# Residue-level notes on a nanobody interface with RNA 2',3'-cyclic phosphodiesterase from Rhodobacterales

## The surface and the starting design

The surface covered here joins two kinds of ground. One part is a strand region where small and nonpolar side chains lie beside a histidine, an aspartate and arginines. The other is a loop with an exposed phenylalanine next to a proline. It belongs to RNA 2',3'-cyclic phosphodiesterase from Rhodobacterales, and the binder is a nanobody. Nobody has measured binding: the structures and the outcomes described below all come from computation.

Target sequence: MRAFLAIPVPEQALPGLTALQTPLKAGRPADTFHLTLAFLGDLSTRQLDDLHAELETVAVRPFDLHLAGLDTFGGTDPTVLYIRAAGDGLQDLHKAIRRAIRNAGIDLPHSRFIPHVTLARFNRLTSEDATRLGRYLEAHGDAALFPFRVDGFALFRSDLHREGARHELLASYP

Starting binder sequence: QVQLQESGGGLVQAGGSLRLSCAASGSGSNFNFMGWYRQAPGKQREFVAISNVTEAQYAGSVKGRFTISRDNAKNTVYLQMNSLEPEDTAVYYCNVYRGLDSYWGQGTQVTVSA

Computed backbone of the complex, before any changes:
């Protein structure tokens, strides 16, 4: 079972994110929004049970998550458009989650934590679509959305379908 | 460096009103968000109100009683607090954002007597 941990975006924040997607006339817009805390890969039922027990011990101090500034992954061949995220307590939450994963006996590769919410994905941009993305970033690159309160996180199952990745909520913490 | 100066706190009887202000200095313009938080003794700091250039959001406990407004030319945000209750007693902090950069004021005391 492919799984990941994330901060879900609350319903009140969806209109701002959707409004940022609308003028982008390139790529595949994200259907759902979240801030990924960890990719877990394929986990067995036993690994999920052990992880769930450790995650229940994570103390989450509430904080506000701020979304501002658009950027891309993929360098000269962008693959993801996202909005950057920050919050007082976000790094502490990420650290606590990494500790819980390790205590559950799950060994993940080290990776740089770049807090973000994905807006769209691209598969090999045409020169026309690259021009559209460039104009979009000139117009919207400094976008900032209303912050929202983070008081927890969730475990999701990730399934790949023809329409894109689908996410199923498995558990919420606390 | 951005510096924030809150003013307008004080002692008021329940049912009364106060107007807080927070002026930013040592900066240009163009804060994306300006807002207010509060902290009562022994409690966690809590959200009160926030505004971008056009819209505002409020905590449920103050909605309908408090109004946030901005004077962008003066880099100043205001909080009009009406129908004050003893539960509104706290230190009120100004908080502003430019992108993901966050700045906080020193706080102004508001005390609402029964």
């Amino acid at each position: 079972m492919r799984a990941f941990l994330a901060i879900p975006v609350p319903e009140q924040a969806l209109p701002g994110l959707t409004a940022l997607q609308t003028p982008l006339k390139a790529g595949r817009p994200a259907d759902t929004f979240h801030l990924t805390l960890a990719f877990l890969g394929d986990l067995s039922t036993r690994q999920l049970d052990d992880l769930h027990a450790e995650l229940e011990t994570v103390a989450v101090r509430p904080f506000d998550l701020h979304l501002a500034g658009l950027d891309t992954f993929g360098g000269t061949d962008p693959t993801v458009l996202y909005i950057r995220a920050a919050g007082d307590g976000l790094q502490d939450l990420h650290k606590a989650i990494r500790r819980a994963i390790r205590n559950a006996g799950i060994d993940l590769p080290h990776s740089r934590f770049i807090p973000h919410v994905t807006l769209a994905r691209f598969n090999r941009l045409t020169s026309e679509d690259a021009t559209r993305l460039g104009r979009y970033l000139e117009a919207h690159g400094d976008a900032a959305l209303f912050p929202f309160r983070v008081d927890g996180f969730a475990l999701f199952r990730s399934d790949l379908h023809r329409e894109g990745a689908r996410h199923e909520l498995l558990a919420s913490y606390p | 460096q951005v510096q924030l100066q809150e003013s307008g706190g004080g002692l008021v009887q329940a049912g009364g009103s106060l107007r807080l202000s927070c002026a930013a200095s040592g900066s240009g313009s163009n804060f994306n968000f300006m807002g207010w938080y509060r902290q009562a003794p022994g409690k966690q700091r809590e959200f009160v109100a926030i505004s971008n250039v056009t819209e505002a959001q409020y905590a449920g406990s103050v909605k309908g009683r408090f109004t946030i407004s901005r004077d962008n030319a003066k880099n100043t945000v205001y909080l009009q607090m009406n129908s004050l209750e003893p539960e509104d007693t706290a230190v009120y902090y100004c908080n502003v954002y430019r992108g993901l950069d966050s700045y906080w004021g020193q706080g102004t005391q508001v005390t609402v007597s029964a």

Residues are numbered sequentially along each chain, not by an antibody scheme.

In the starting model, three parts of the binder share the work. CDR3 covers the strands: binder Leu100 packs against target His66, Leu67, Ala68, Arg84, Ala85 and Ala86, while binder Tyr97 stacks its contacts on His66 and hydrogen-bonds to it. CDR1 and CDR2 cover the loop. Binder Phe33 touches Ala144, Leu145 and Phe146, and Asn32 touches Ala144. Ile50 meets Phe146 and Pro147, and Asn52, Glu55 and Gln57 all rest on Phe146. From the framework, binder Tyr37 hydrogen-bonds to target Asp64.

Each step below changes two binder residues of the running best, which at first is the starting design.

## Step 1: p.Ser51Asp and p.Glu55Ser

If we introduce p.Ser51Asp and p.Glu55Ser, what we will see is much looser predicted binding, and neither mutation is kept. Both positions are in CDR2. Ser51 only grazes target Phe146, whereas Glu55 packs against it. With the changes, the model finds no placement it trusts. One inference is that the shorter Ser55 gives up contact with Phe146; the share owed to Asp51 is unknown.

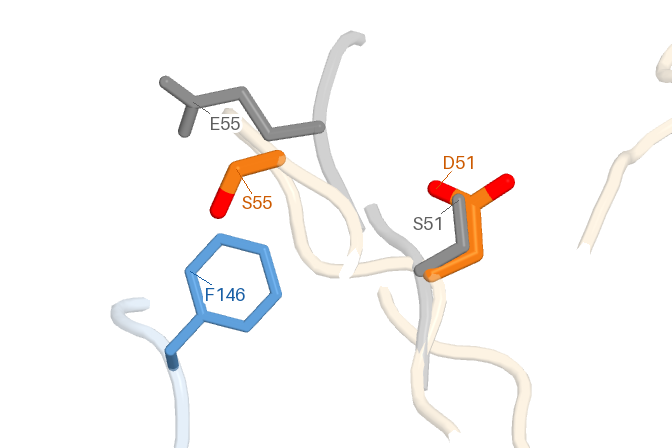
Close-up of p.Ser51Asp and p.Glu55Ser laid onto the earlier design's pose, with the old side chains gray, the new ones orange and target Phe146 blue. The close-ups each come from a single predicted structure, whose polar contacts are dashed; only those that persist from model to model count as bonds in the text.

## Step 2: p.Asn32Leu and p.Glu55Tyr

Predicted binding of the binder after p.Asn32Leu and p.Glu55Tyr is far worse than that of the running best, which stays as it was. Asn32, in CDR1, packs against target Ala144, and Glu55 against Phe146. The variant's placement is uncertain. Both new side chains could in principle make nonpolar contacts here, so the old contacts do not explain the size of the loss.

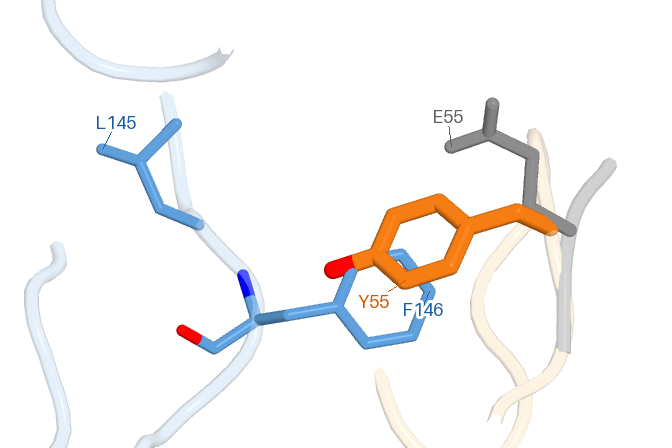
Close-up of p.Glu55Tyr laid onto the earlier design's pose, with target Leu145 and Phe146.

## Step 3: p.Glu55Tyr and p.Leu100Asn

Binder with p.Glu55Tyr and p.Leu100Asn — a far weaker predicted hit than the running best, so both mutations are dropped. Leu100 is the CDR3 residue with the broadest contact, reaching from target His66 across Leu67 and Ala68 to Arg84, Ala85 and Ala86. The model loses confidence in the complex. A likely reason is that polar Asn100 suits this largely nonpolar patch poorly, though Tyr55 may contribute.

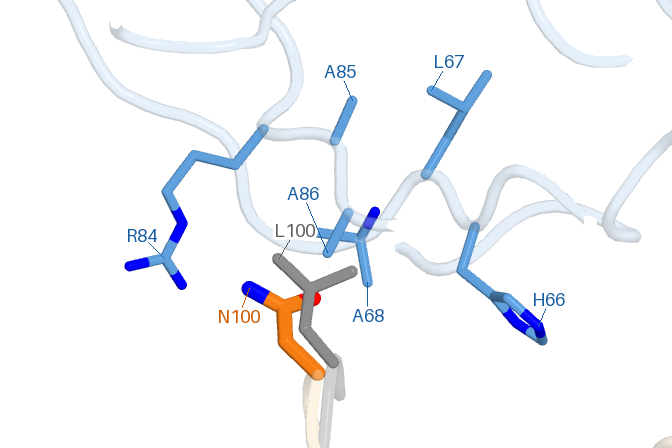
Close-up of p.Leu100Asn laid onto the earlier design's pose, with target His66, Leu67, Ala68, Arg84, Ala85 and Ala86.

## Step 4: p.Tyr97Thr and p.Leu100Trp

The variant with p.Tyr97Thr and p.Leu100Trp is predicted to associate far less readily than the running best, and it is set aside. Tyr97 supplies a hydrogen bond and packing to target His66; Leu100 fills the strand patch. No dependable placement remains. Trp100 is nonpolar but much larger than leucine, so crowding is a reasonable inference, while Thr97 may also cost contact with His66.

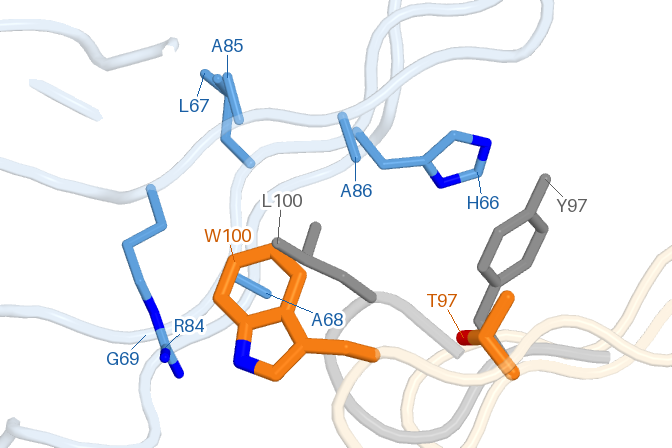
Close-up of p.Tyr97Thr and p.Leu100Trp laid onto the earlier design's pose, with target His66, Leu67, Ala68, Gly69, Arg84, Ala85 and Ala86.

## Step 5: p.Phe33Trp and p.Tyr97Gly

If we introduce p.Phe33Trp and p.Tyr97Gly, what we will see is looser predicted binding, and the running best is unchanged. In the new model, Trp33 moves its contacts from target Ala144 and Leu145 to His66 and Pro147, keeping Phe146. Gly97 makes no lasting contact. Binder Tyr37 loses its hydrogen bond to target Asp64, and binder Arg45 comes close to target Arg149, a pairing of like charges. The lost hydrogen bonds probably matter, but the two mutations cannot be separated.

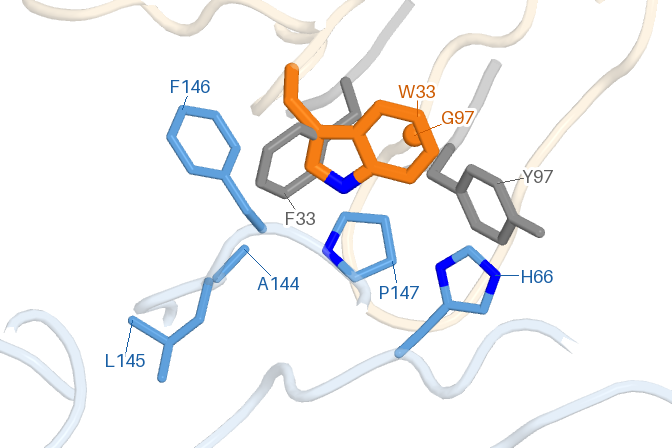
Close-up of p.Phe33Trp and p.Tyr97Gly, with target His66, Ala144, Leu145, Phe146 and Pro147.

## Step 6: p.Tyr97Lys and p.Leu100Ile

Predicted binding of the binder after p.Tyr97Lys and p.Leu100Ile is far worse than that of the running best, and neither change is carried forward. The same two CDR3 anchors are altered, over target His66 and the strand patch, and the pose can no longer be trusted. Ile100 is as nonpolar as leucine but differently branched, so shape may matter there; the positive charge of Lys97 is an equally possible cause.

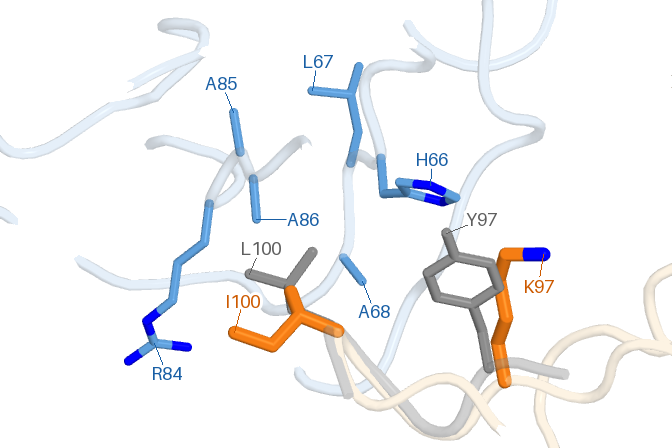
Close-up of p.Tyr97Lys and p.Leu100Ile, with target His66, Leu67, Ala68, Arg84, Ala85 and Ala86.

## Step 7: p.Ser51Met and p.Leu100Tyr

Binder with p.Ser51Met and p.Leu100Tyr — a far weaker predicted hit than the running best, which is retained. Ser51 has little contact to lose, only a light touch on target Phe146, while Leu100 has six target neighbors. The model offers no reliable complex. The bulkier, partly polar Tyr100 is the likelier culprit, by inference, though Met51 is not cleared.

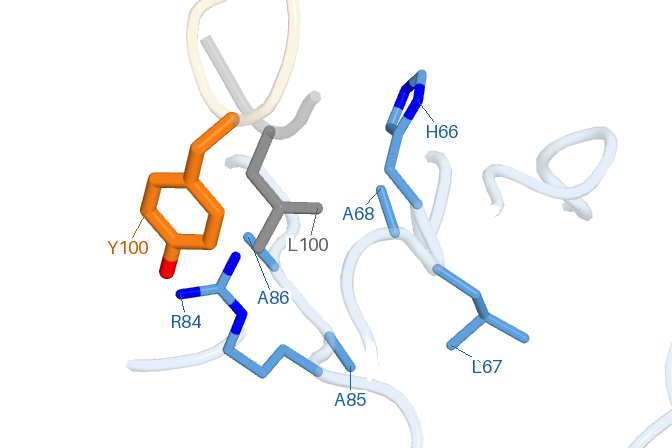
Close-up of p.Leu100Tyr laid onto the earlier design's pose, with target His66, Leu67, Ala68, Arg84, Ala85 and Ala86.

## Step 8: p.Tyr97Trp and p.Gly99Leu

The variant with p.Tyr97Trp and p.Gly99Leu is predicted to associate more readily than the running best, and it takes over that role with both mutations. Trp97 keeps the packing and the hydrogen bond to target His66. At position 99, also in CDR3, glycine merely brushed target Ala68; Leu99 packs against Ala68 and Asp142. Added nonpolar surface may explain the gain, but the pair does not show which mutation supplies it.

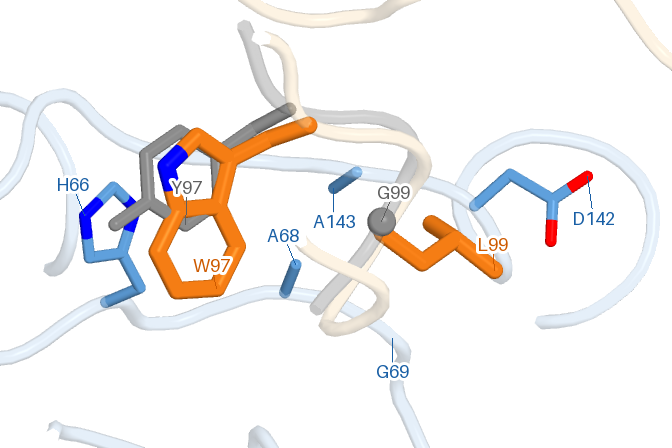
Close-up of p.Tyr97Trp and p.Gly99Leu, with target His66, Ala68, Gly69, Asp142 and Ala143.

## Step 9: p.Trp97Leu and p.Leu99Gly

If we introduce p.Trp97Leu and p.Leu99Gly, what we will see is tighter predicted binding, and this variant becomes the running best. Leu97 gives up the hydrogen bond to target His66 but still packs there and adds Pro147. Gly99 returns to a faint touch on Ala68, and binder Leu100 gains packing on target Leu67. Nonpolar contact with Pro147 may repay the lost hydrogen bond. Position 99 is now back to its starting residue, so the running best differs from the starting design only by leucine in place of tyrosine at 97.

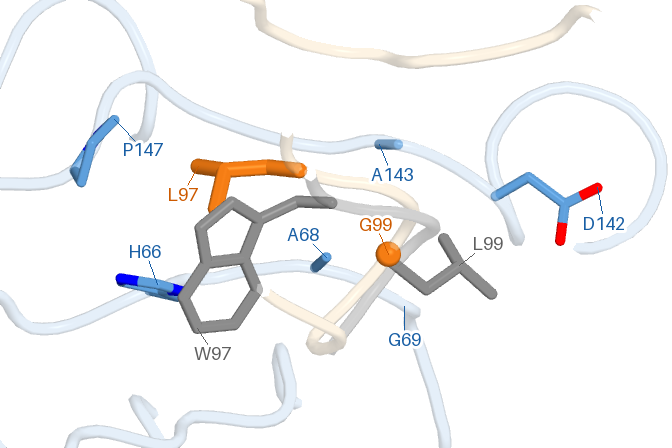
Close-up of p.Trp97Leu and p.Leu99Gly, with target His66, Ala68, Gly69, Asp142, Ala143 and Pro147.

## Step 10: p.Leu97Ala and p.Leu100Pro

Predicted binding of the binder after p.Leu97Ala and p.Leu100Pro is far worse than that of the running best, and both mutations are discarded. Leu97 bridges target His66 and Pro147; Leu100 covers the strands. Confidence in the pose disappears. Both replacements are smaller than leucine, so lost nonpolar contact is a plausible reason, with no way to divide it between them.

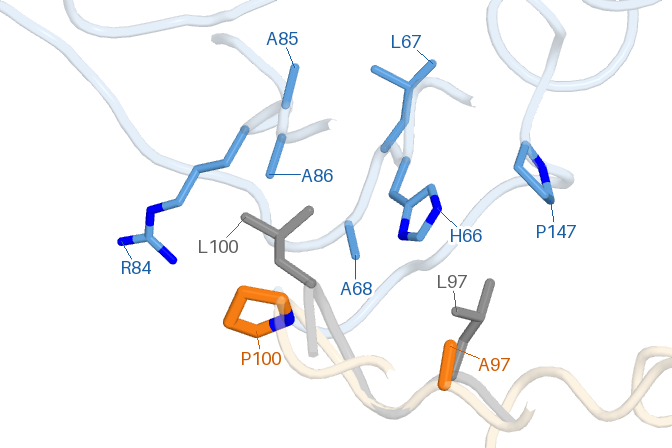
Close-up of p.Leu97Ala and p.Leu100Pro laid onto the earlier design's pose, with target His66, Leu67, Ala68, Arg84, Ala85, Ala86 and Pro147.

## Step 11: p.Phe33Met and p.Leu97Tyr

Binder with p.Phe33Met and p.Leu97Tyr — a far weaker predicted hit than the running best, which stands. Met33 still touches target Ala144, Leu145 and Phe146. Tyr97 regains the hydrogen bond to target His66 but loses Pro147. The model therefore keeps most contacts, and the loss of Pro147 is the visible difference. Whether that, or the missing aromatic ring at 33, accounts for so large a drop remains open.

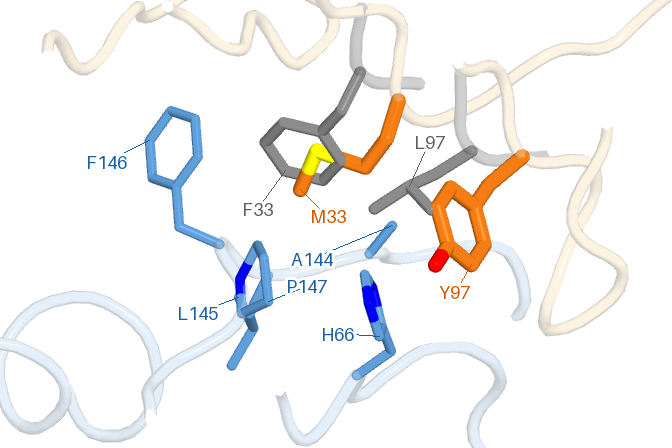
Close-up of p.Phe33Met and p.Leu97Tyr, with target His66, Ala144, Leu145, Phe146 and Pro147.

## Step 12: p.Phe33Ser and p.Leu97His

The variant with p.Phe33Ser and p.Leu97His is predicted to associate far less readily than the running best, and neither mutation is adopted. Phe33 holds the loop at target Ala144, Leu145 and Phe146, while Leu97 holds His66 and Pro147. The modelled complex becomes unreliable. Two nonpolar side chains give way to polar ones, which probably weakens packing at both places.

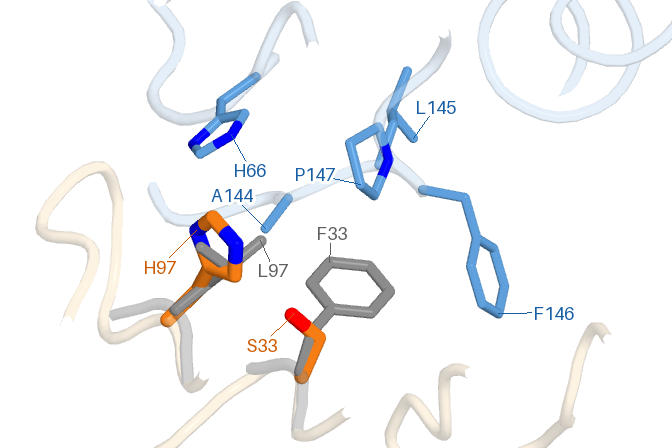
Close-up of p.Phe33Ser and p.Leu97His laid onto the earlier design's pose, with target His66, Ala144, Leu145, Phe146 and Pro147.

## Step 13: p.Ile50Leu and p.Gln57Met

If we introduce p.Ile50Leu and p.Gln57Met, what we will see is looser predicted binding, so the running best keeps its CDR2. Ile50 packs against target Phe146 and Pro147; Leu50 retains only Pro147. Met57 stays on Phe146, as Gln57 did. Reduced packing of residue 50 on Phe146 is the likely reason, although Met57 may play a part.

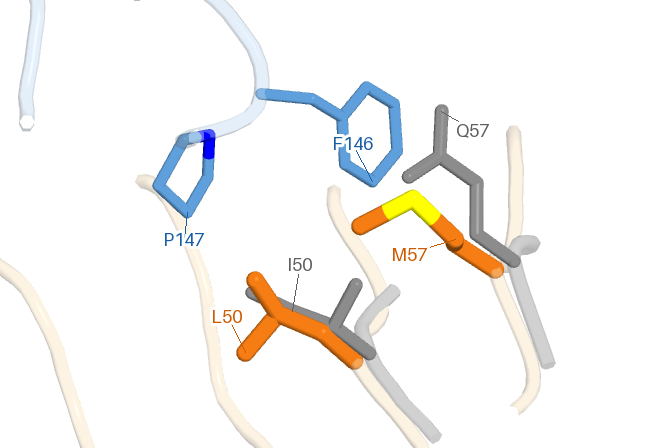
Close-up of p.Ile50Leu and p.Gln57Met, with target Phe146 and Pro147.

## Step 14: p.Glu55Phe and p.Leu100Phe

Predicted binding of the binder after p.Glu55Phe and p.Leu100Phe is far worse than that of the running best, and the pair is rejected. Glu55 rests on target Phe146, and Leu100 on the strand patch. The pose is no longer dependable. Phe100 is nonpolar yet larger than leucine, which again suggests limited room; the effect of Phe55 is not isolated.

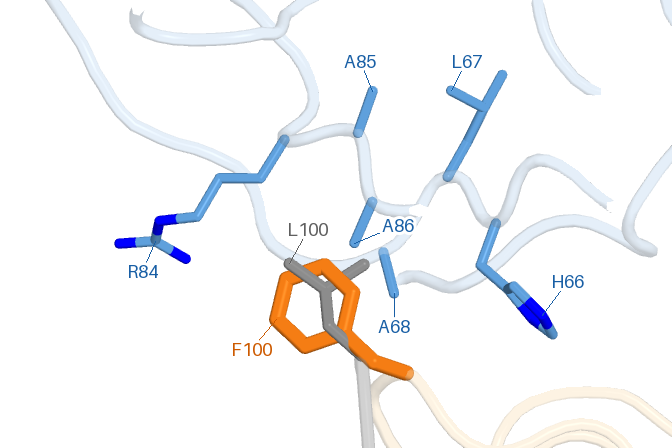
Close-up of p.Leu100Phe, with target His66, Leu67, Ala68, Arg84, Ala85 and Ala86.

## Step 15: p.Leu97Ser and p.Leu100Ile

Binder with p.Leu97Ser and p.Leu100Ile — a far weaker predicted hit than the running best, which does not change. Leu97 contacts target His66 and Pro147, and small, polar Ser97 is poorly equipped to replace that packing. Ile100 appears for a second time, now with a different partner, and once more no trustworthy pose emerges. That adds to the suspicion about its shape without proving it.

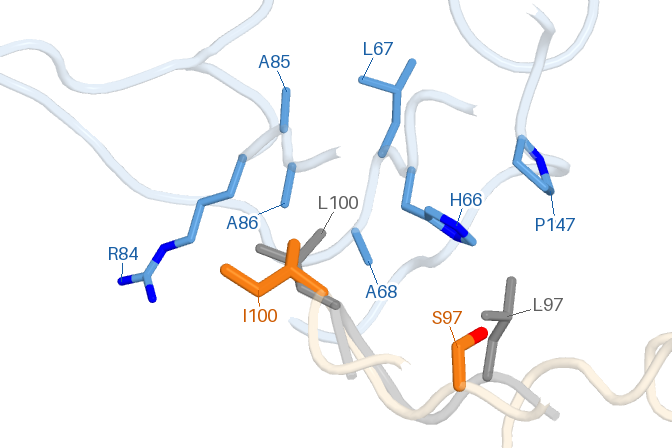
Close-up of p.Leu97Ser and p.Leu100Ile, with target His66, Leu67, Ala68, Arg84, Ala85, Ala86 and Pro147.

## Step 16: p.Asn32His and p.Val53Lys

The variant with p.Asn32His and p.Val53Lys is predicted to associate less readily than the running best, and neither mutation is kept. His32 still packs against target Ala144 and adds a hydrogen bond to the backbone of Asp142. Position 53, in CDR2, has no lasting target contact before or after. The contacts do not explain this loss.

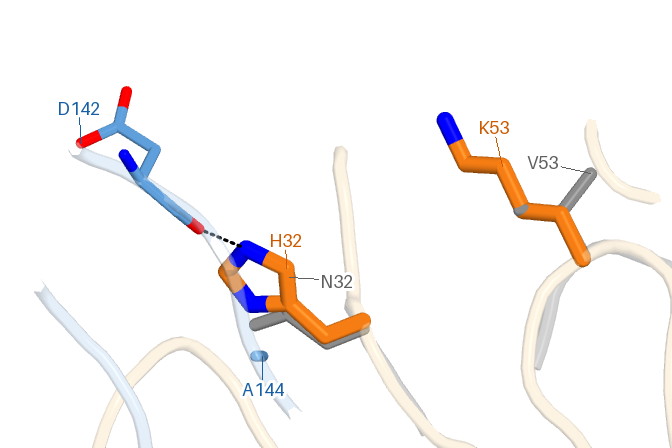
Close-up of p.Asn32His and p.Val53Lys, with target Asp142 and Ala144.

## Step 17: p.Phe33Tyr and p.Leu100Val

If we introduce p.Phe33Tyr and p.Leu100Val, what we will see is much looser predicted binding, and the running best remains in place. Phe33 packs on the target loop, Leu100 on the strands, and the variant has no credible placement. Val100 is nonpolar but shorter than leucine, so it may fill the patch less fully; Tyr33 adds a polar group whose effect cannot be separated.

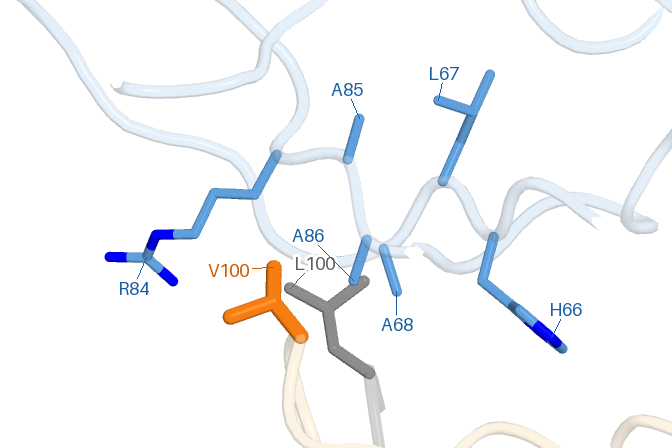
Close-up of p.Leu100Val, with target His66, Leu67, Ala68, Arg84, Ala85 and Ala86.

## The final design

The best design overall is the variant from step 9. It is predicted to bind far better than the starting design, with a confidently modelled interface, and its only net mutation is p.Tyr97Leu.

Final binder sequence: QVQLQESGGGLVQAGGSLRLSCAASGSGSNFNFMGWYRQAPGKQREFVAISNVTEAQYAGSVKGRFTISRDNAKNTVYLQMNSLEPEDTAVYYCNVLRGLDSYWGQGTQVTVSA

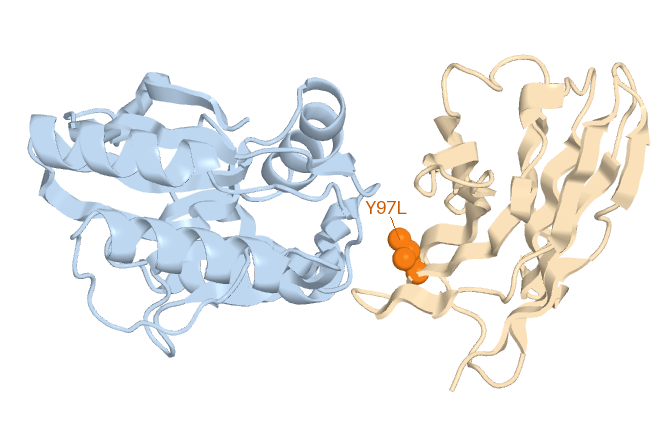
The whole final complex, with the target pale blue, the binder pale orange and the side chain that differs from the start shown as orange spheres.

## What this target wants from a binder

The predictions favor a nonpolar CDR3 side chain at position 97, where it can meet target His66 and Pro147. This is the best-supported lesson, because the final and starting designs differ only there: leucine is predicted to be far better than tyrosine, even without the hydrogen bond to His66. Tryptophan also appears in an improved variant, but alongside Leu99. Glycine, alanine, serine, threonine, histidine and lysine appear only in losing pairs, so they are best avoided, with some doubt.

At position 100, the predictions favor leucine itself over target Leu67, Ala68, Ala85 and Ala86. Polar, larger, smaller and differently branched replacements all fall far behind, though always with a second mutation present. Being nonpolar does not seem to be enough; size and shape appear to count.

Against the target loop, the predictions favor keeping phenylalanine at 33, facing Ala144, Leu145 and Phe146, and isoleucine at 50, touching Phe146 and Pro147. Glu55 is also worth leaving alone: serine, tyrosine and phenylalanine there all occur in much weaker variants, for reasons the contacts do not reveal. Asn32 likewise has no successful replacement, and an added hydrogen bond did not rescue one. Across the interface, the predictions favor well-fitted nonpolar packing over simply adding bulk or hydrogen bonds.